# Designing a minibinder against serine O-acetyltransferase

The surface in question lies near the start of a bacterial serine O-acetyltransferase, where helices and loops present many leucines and aromatic rings. All structures and binding outcomes here are computed, and none comes from an experiment.

Target sequence: MNSLFQDWDVNVGNPKGRAVLVFWRLCRAIRSLPGGLWLLGSPLLLLYVVGVEWIMGIELGYSTRIGTRLRLYHASGLVVHPAAVIGDDCILRQGVTIGYRQAGEGVPVLGNNVEIGCGAILLGAIRVGDGAKIGAGAVVIKDVPAGAVAAGNPAKVIRAQQA

Starting binder: DEIEKVEKVFKELIEELKKKYKEYKQDKGKDDKEVMIELLEILLKYFKELIKILEKNKDDPDAKILLFMMKIVYIMLKIMYGALKKEKDNN

In silico complex, binder last:
């Protein structure tokens, strides 16, 4: 079982992000309990949905596949489709949307060390490569190569991989 | 330190819940309400311990937020426990 505090050290000075992520990891662990046992954690799961998702406006479901050491800054207005995949060491900020473009389409898969600027929108069955950086307010509807910087609407690669 | 203590308590909670689940699956004659009461007692025990650990550092902003969250969960669990105990006693 992974640590409840696996995101703690990368969120120094960010009590809100630390609390949300500890809560997320706790809900994930409870939801993973075998058989119907996770139903006993229903008050905790409901508190997460109402408190974090509805009241704080951070729609980051505890069933979404997320790696370790997530940095979560401000995060109000974050919307992440539950089928999305987010690798290790990623950064998510307020107002980011990660979802499908049309019903029945796939959703984004983010590699490791991906940084997403505030207000960015990532849509469809796209891959964002390891170490990619997405500019604030970017609308990403095509793959972003590893290490690339993409910005604009629609987003374009404005800087290729940096060593 | 305090983070490690919290982690240890949570891991013990999960293991105890898994153990109780295995016992429940093996004993098909157990009353479902009685099993639920036992599981809530486990949850209350461990959340009380988590709160005690966090209260030792309640002036730390990070511990303060976690403590507030744990207290809310604890209150919800106590309400559920009390309601279920009353229903069982009335039957």
């Amino acid at each position: 079982m992974n640590s409840l505090f696996q995101d703690w050290d990368v969120n120094v000075g960010n009590p809100k992000g630390r609390a949300v992520l500890v809560f997320w990891r706790l809900c994930r662990a409870i939801r993973s309990l075998p058989g119907g046992l996770w139903l006993l954690g229903s008050p905790l799961l409901l508190l997460y949905v109402v408190g974090v998702e509805w009241i704080m406006g951070i729609e980051l479901g505890y069933s979404t596949r997320i790696g370790t050491r997530l940095r979560l800054y401000h995060a109000s207005g974050l919307v992440v489709h539950p089928a999305a995949v987010i690798g290790d060491d990623c950064i998510l900020r307020q107002g980011v949307t990660i979802g499908y473009r049309q019903a029945g389409e796939g959703v984004p898969v983010l590699g490791n060390n991906v940084e997403i600027g505030c207000g960015a929108i990532l849509l469809g069955a796209i891959r964002v490569g390891d170490g990619a950086k997405i500019g604030a307010g970017a609308v990403v509807i095509k793959d972003v190569p590893a290490g690339a910087v993409a910005a604009g609407n629609p987003a374009k690669v404005i800087r290729a991989q940096q060593a | 330190d305090e983070i490690e203590k919290v982690e240890k308590v949570f891991k013990e909670l999960i293991e105890e819940l898994k153990k109780k689940y295995k016992e429940y699956k093996q004993d098909k004659g157990k009353d479902d309400k009685e099993v639920m009461i036992e599981l809530l007692e486990i949850l209350l025990k461990y959340f009380k311990e988590l709160i005690k650990i966090l209260e030792k550092n309640k002036d730390d902003p990070d511990a303060k937020i976690l403590l507030f969250m744990m207290k809310i969960v604890y209150i919800m669990l106590k309400i559920m426990y009390g309601a279920l105990k009353k229903e069982k006693d009335n039957n």

Each trial changes the parent, meaning the best binder so far. The starting design has no reliably modelled position on the target.

## Trial 1: L66I

Does L66I weaken or strengthen association with the target?

Prediction: Neither, to any clear degree. Swapping these hydrophobic isomers in the binder's third helix leaves the pose uncertain, and the parent stays.

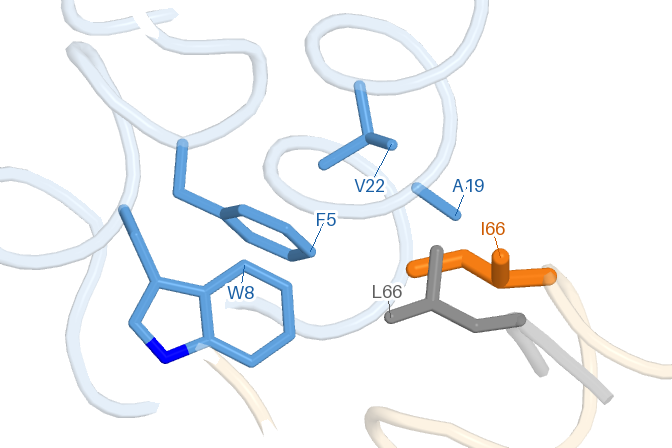
L66I beside target Phe5, Trp8, Ala19 and Val22, with the old side chain gray, the new orange and the target blue. These views use one predicted model apiece and draw its polar contacts as dashes; the description keeps to bonds found in a majority of the models.

## Trial 2: E7L and I65E

Does this variant retain, exceed or fall short of the parent's binding?

Prediction: It falls short. The binder's first helix loses a charge and its third gains one, but no dependable pose exists to explain the result. Both changes are dropped.

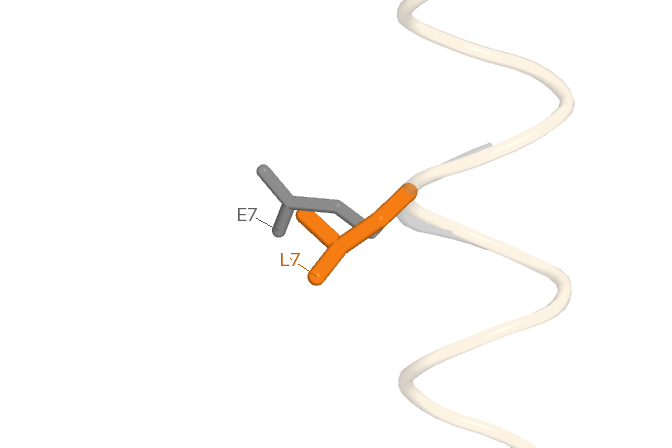
E7L, with the old binder laid onto the new pose and no target residue close enough to draw.

## Trial 3: E7Y and V73I

Where does this variant stand relative to the parent?

Prediction: Behind it. Both side chains grow, but the pose remains unresolved, so contacts offer no explanation. The parent stays.

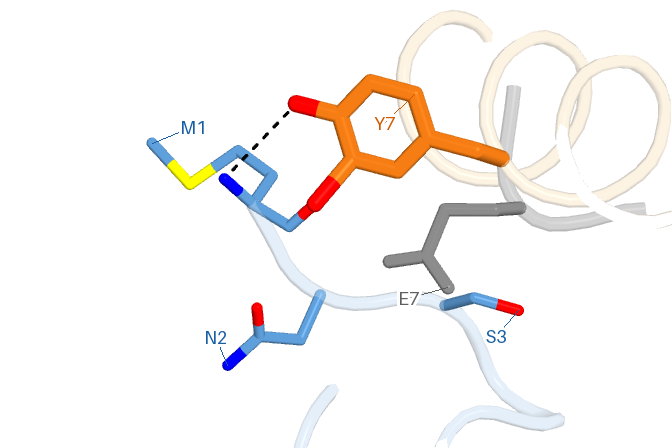
E7Y near target Met1, Asn2 and Ser3, with the old binder laid onto the new pose.

## Trial 4: L39S

Does L39S weaken or strengthen the association?

Prediction: It strengthens it, and a credible pose emerges. Ser39, in the binder's second helix, only grazes target Leu37 and Leu40. Removing leucine's bulk may let the helices settle against the target. L39S is carried forward.

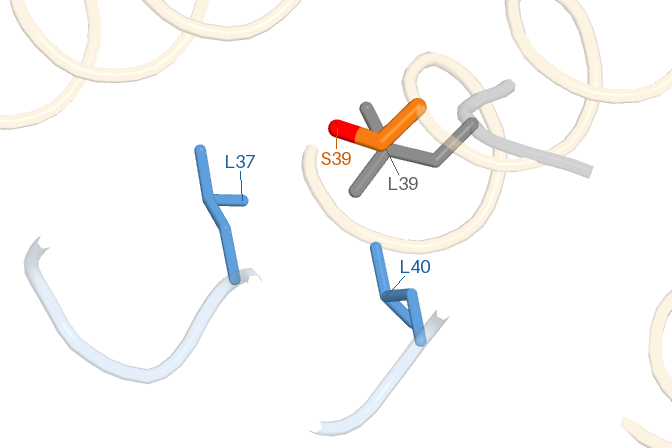
L39S beside target Leu37 and Leu40.

## Trial 5: L40F and L77K

Does this pair retain, exceed or fall short of the parent's binding?

Prediction: It falls short. In the parent, binder Leu40 rests on the target's own Leu40, while binder Leu77 brushes that residue and target Pro43. The pose now becomes uncertain, perhaps because a ring or a charge fits this nonpolar patch poorly. Neither change is kept.

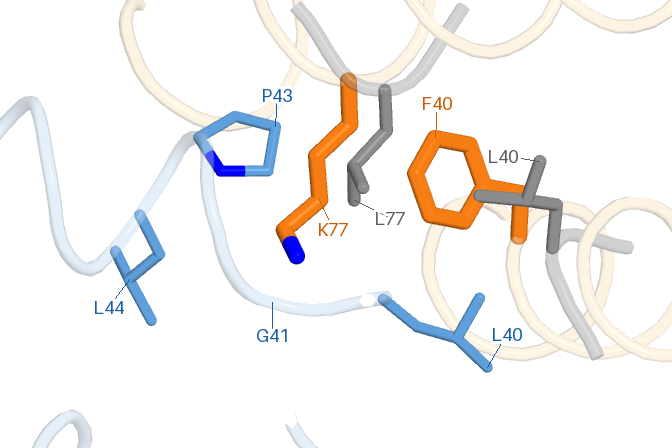
L77K and L40F near target Leu40, Gly41, Pro43 and Leu44.

## Trial 6: Y21H and L66A

Where does this variant stand against the parent?

Prediction: Far behind. Binder Tyr21 covers target Pro34, Gly35 and Leu37 in the parent, and binder Leu66 meets target Trp8, Ala19 and Val22. Both replacements offer less hydrophobic surface, which may explain why no reliable pose survives. Both are discarded.

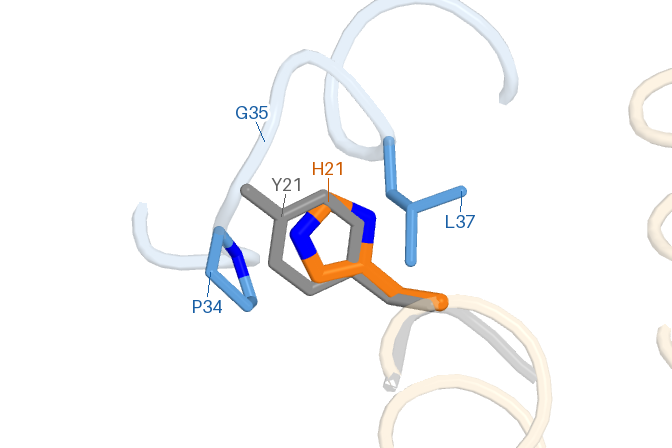
Y21H near target Pro34, Gly35 and Leu37.

## Trial 7: F10M and D62F

Do these changes weaken or strengthen the association?

Prediction: They weaken it greatly. The parent's Phe10 sits against target Leu4, Leu26 and Ala29. Its Asp62 touches target Trp8 and Pro15 and forms a salt bridge with Arg18. Losing either the ring or the charge could account for the now uncertain pose. The parent stays.

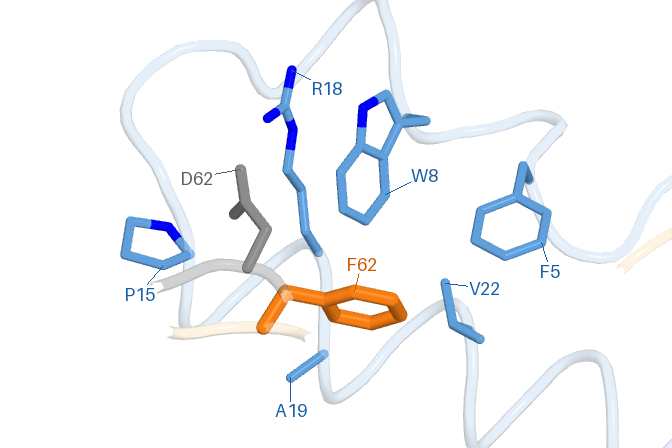
D62F near target Phe5, Trp8, Pro15 and Arg18.

## Trial 8: E7R and L43F

Does this variant retain, exceed or fall short of the parent's binding?

Prediction: It falls short. The parent's Glu7 hydrogen-bonds to target Ser3 and the backbone of Leu4, and its Leu43 lies against target Leu40. Arginine cannot accept hydrogen bonds as glutamate does, and phenylalanine may crowd its site. The pose is no longer trustworthy, and both changes are dropped.

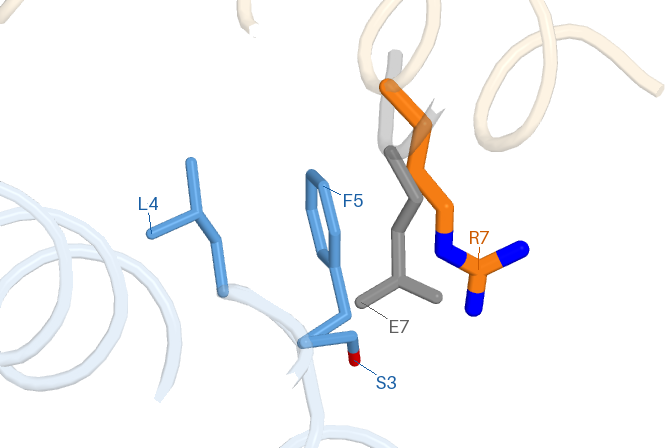
E7R near target Ser3, Leu4 and Phe5.

## Trial 9: L17M and I72T

Where does this pair stand relative to the parent?

Prediction: Ahead. Binder Leu17 hardly reaches target Leu33 and Leu37, whereas the longer, flexible methionine settles against both. Binder Thr72 keeps isoleucine's contact with target Leu47. Methionine's fit is a plausible cause, though neither change is tested alone. Both are carried forward.

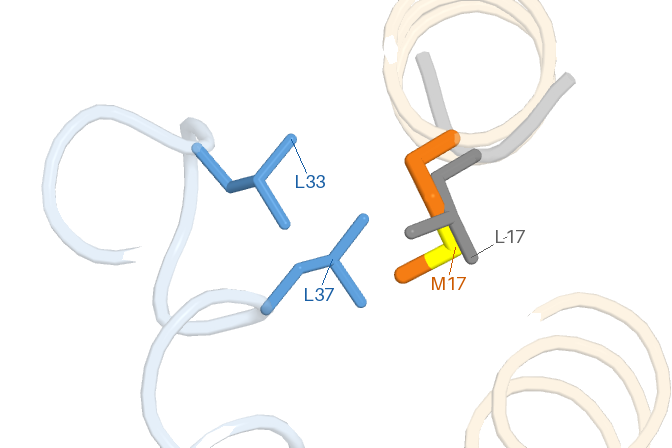
L17M beside target Leu33 and Leu37.

## Trial 10: E7D

Does E7D weaken or strengthen the association?

Prediction: It strengthens it. Aspartate keeps the hydrogen bonds to target Ser3 and the Leu4 backbone, while giving up one to the Phe5 backbone. Binder Phe10 gains target Ile30, and binder Ile14 gains target Leu33. The shorter acid may seat the first helix more snugly. E7D is kept.

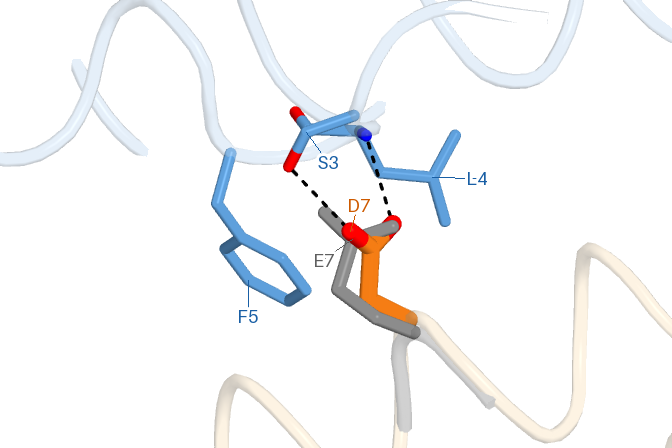
E7D beside target Ser3, Leu4 and Phe5.

## Trial 11: D62R and M76A

Does this variant retain, exceed or fall short of the parent's binding?

Prediction: It exceeds it by a wide margin. Binder Arg62 abandons aspartate's salt bridge with target Arg18 and lies against target Phe5 and Trp8, rings that suit its long chain and flat, charged tip. Binder Pro61 and Ile65 also gain Trp8, although Ile3 loses it. Binder Ala76 still touches target Pro43, as methionine did. The gain belongs to the pair, and both are carried forward.

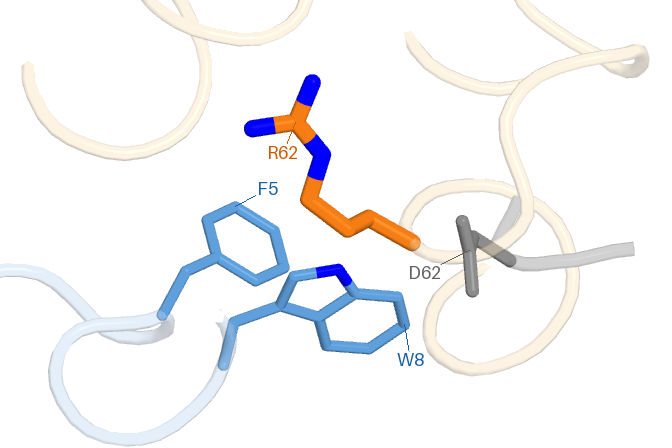
D62R beside target Phe5 and Trp8, with the old binder laid onto the new pose.

## Trial 12: L77H

Where does L77H stand relative to the parent?

Prediction: About level. Leucine touches only target Pro43. Histidine adds target Gly41 and Leu44, plus a hydrogen bond to the target's Leu40 backbone. Binder Met70 and Val73 each lose a contact, however, possibly cancelling the benefit. Leu77 stays.

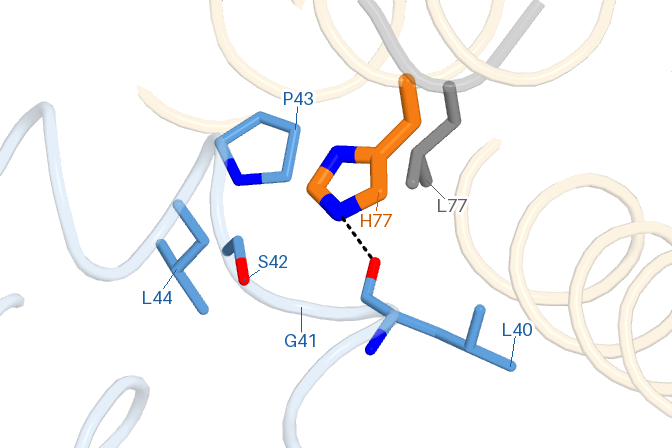
L77H beside target Leu40, Gly41, Pro43 and Leu44.

## Trial 13: R62H

Does R62H weaken or strengthen the association?

Prediction: It weakens it. Histidine keeps target Trp8 but trades Phe5 for Pro15 and Arg18, while binder Pro61 and Ile65 lose Trp8. This resembles the arrangement with aspartate, suggesting that arginine itself supports the better fit. Arg62 stays.

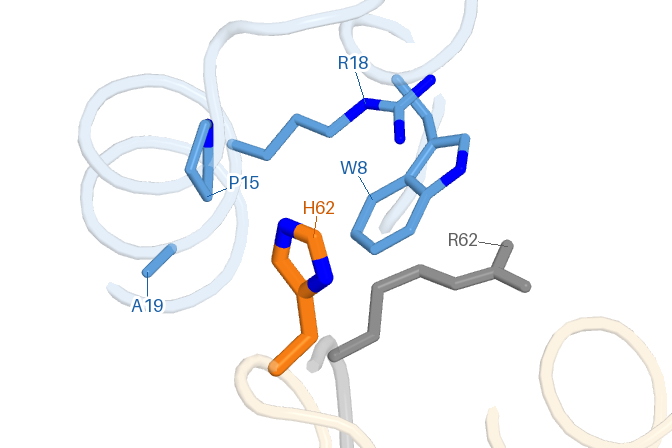
R62H near target Trp8, Pro15 and Arg18, with the old binder laid onto the new pose.

## Trial 14: M17R and L66I

Does this pair retain, exceed or fall short of the parent's binding?

Prediction: It falls far short. Binder Arg17 keeps target Leu33 but loses Leu37, and binder Ile66 preserves leucine's contacts with target Phe5 and Val22. Further along the third helix, contacts with target Pro43 and Leu47 are lost. A charge beside leucines may be responsible, but isoleucine's branching could also matter. Neither is kept.

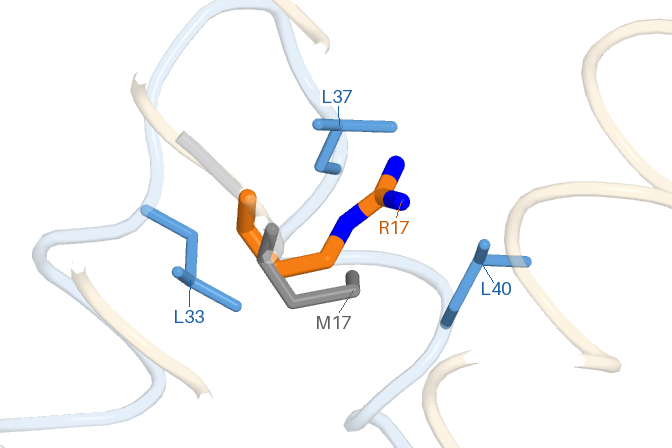
M17R near target Leu33, Leu37 and Leu40.

## Trial 15: M70F

Where does M70F stand against the parent?

Prediction: Roughly level. Both hydrophobic side chains meet target Leu26. The ring finds no new partner, and binder Val6 and Leu77 each lose a contact. Met70 stays.

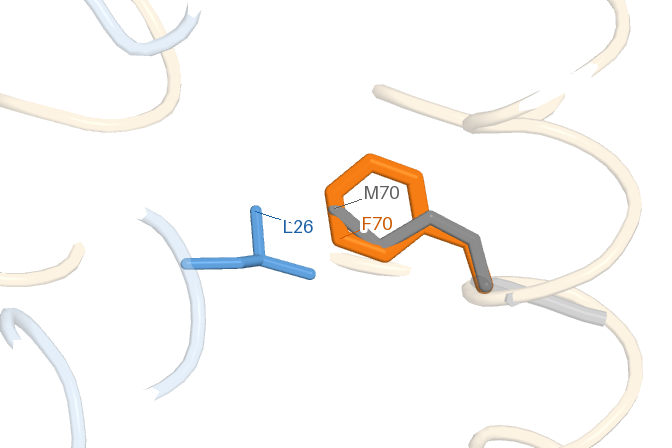
M70F beside target Leu26.

## Trial 16: K11Y

Does K11Y weaken or strengthen the association?

Prediction: Neither, appreciably. Lysine touches target Met1 and hydrogen-bonds to its backbone, whereas tyrosine lies along target Asn2, Ser3 and Leu4. The exchange appears to be an even one, and Lys11 stays.

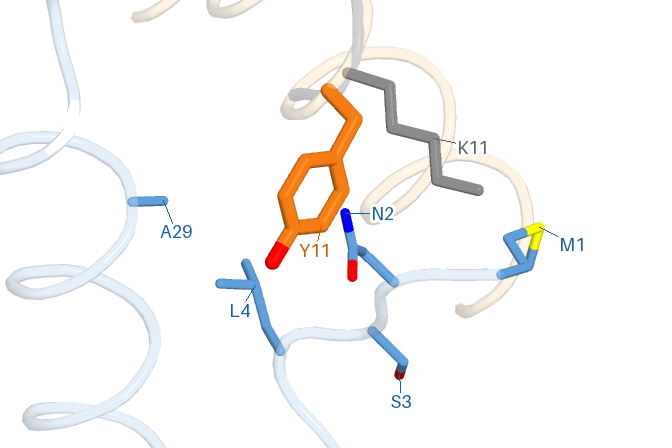
K11Y near target Met1, Asn2, Ser3 and Leu4.

## What this target wants

The best design comes from trial 11 and carries E7D, L17M, L39S, D62R, I72T and M76A. It has a confidently modelled interface and is predicted to bind far better than the start.

Final binder: DEIEKVDKVFKELIEEMKKKYKEYKQDKGKDDKEVMIESLEILLKYFKELIKILEKNKDDPRAKILLFMMKTVYIALKIMYGALKKEKDNN

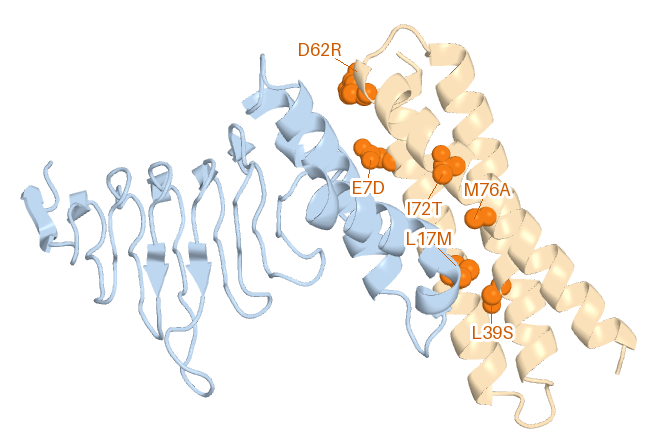
The final complex, with the target pale blue, the binder pale orange and side chains that differ from the start as orange spheres.

The predictions favor a broad hydrophobic face built mainly from the binder's first and third helices. In the first, Phe10 covers target Leu4, Leu26, Ala29 and Ile30, Ile14 and Met17 share target Leu33, and Tyr21 rests on the target's Pro34 loop. In the third, Ile65, Leu66, Met69 and Met70 cover the target from Phe5 to Leu26, while Thr72, Val73, Ala76, Leu77 and Met80 cover its Leu40 to Leu47 stretch.

They also favor three particular binder side chains: a short acid at position 7 for target Ser3 and the Leu4 backbone, a small serine at 39, and arginine at 62 against target Phe5 and Trp8. Binder positions 11, 70 and 77 tolerate the tyrosine, phenylalanine and histidine tried there, without clear gain.

The modelled outcomes argue against histidine at binder position 62. More tentatively, since these changes come in pairs, they discourage removing the acid at 7, placing positive charge at 17 or 77, adding rings at 40 or 43, and reducing hydrophobic bulk at 10, 21 or 66.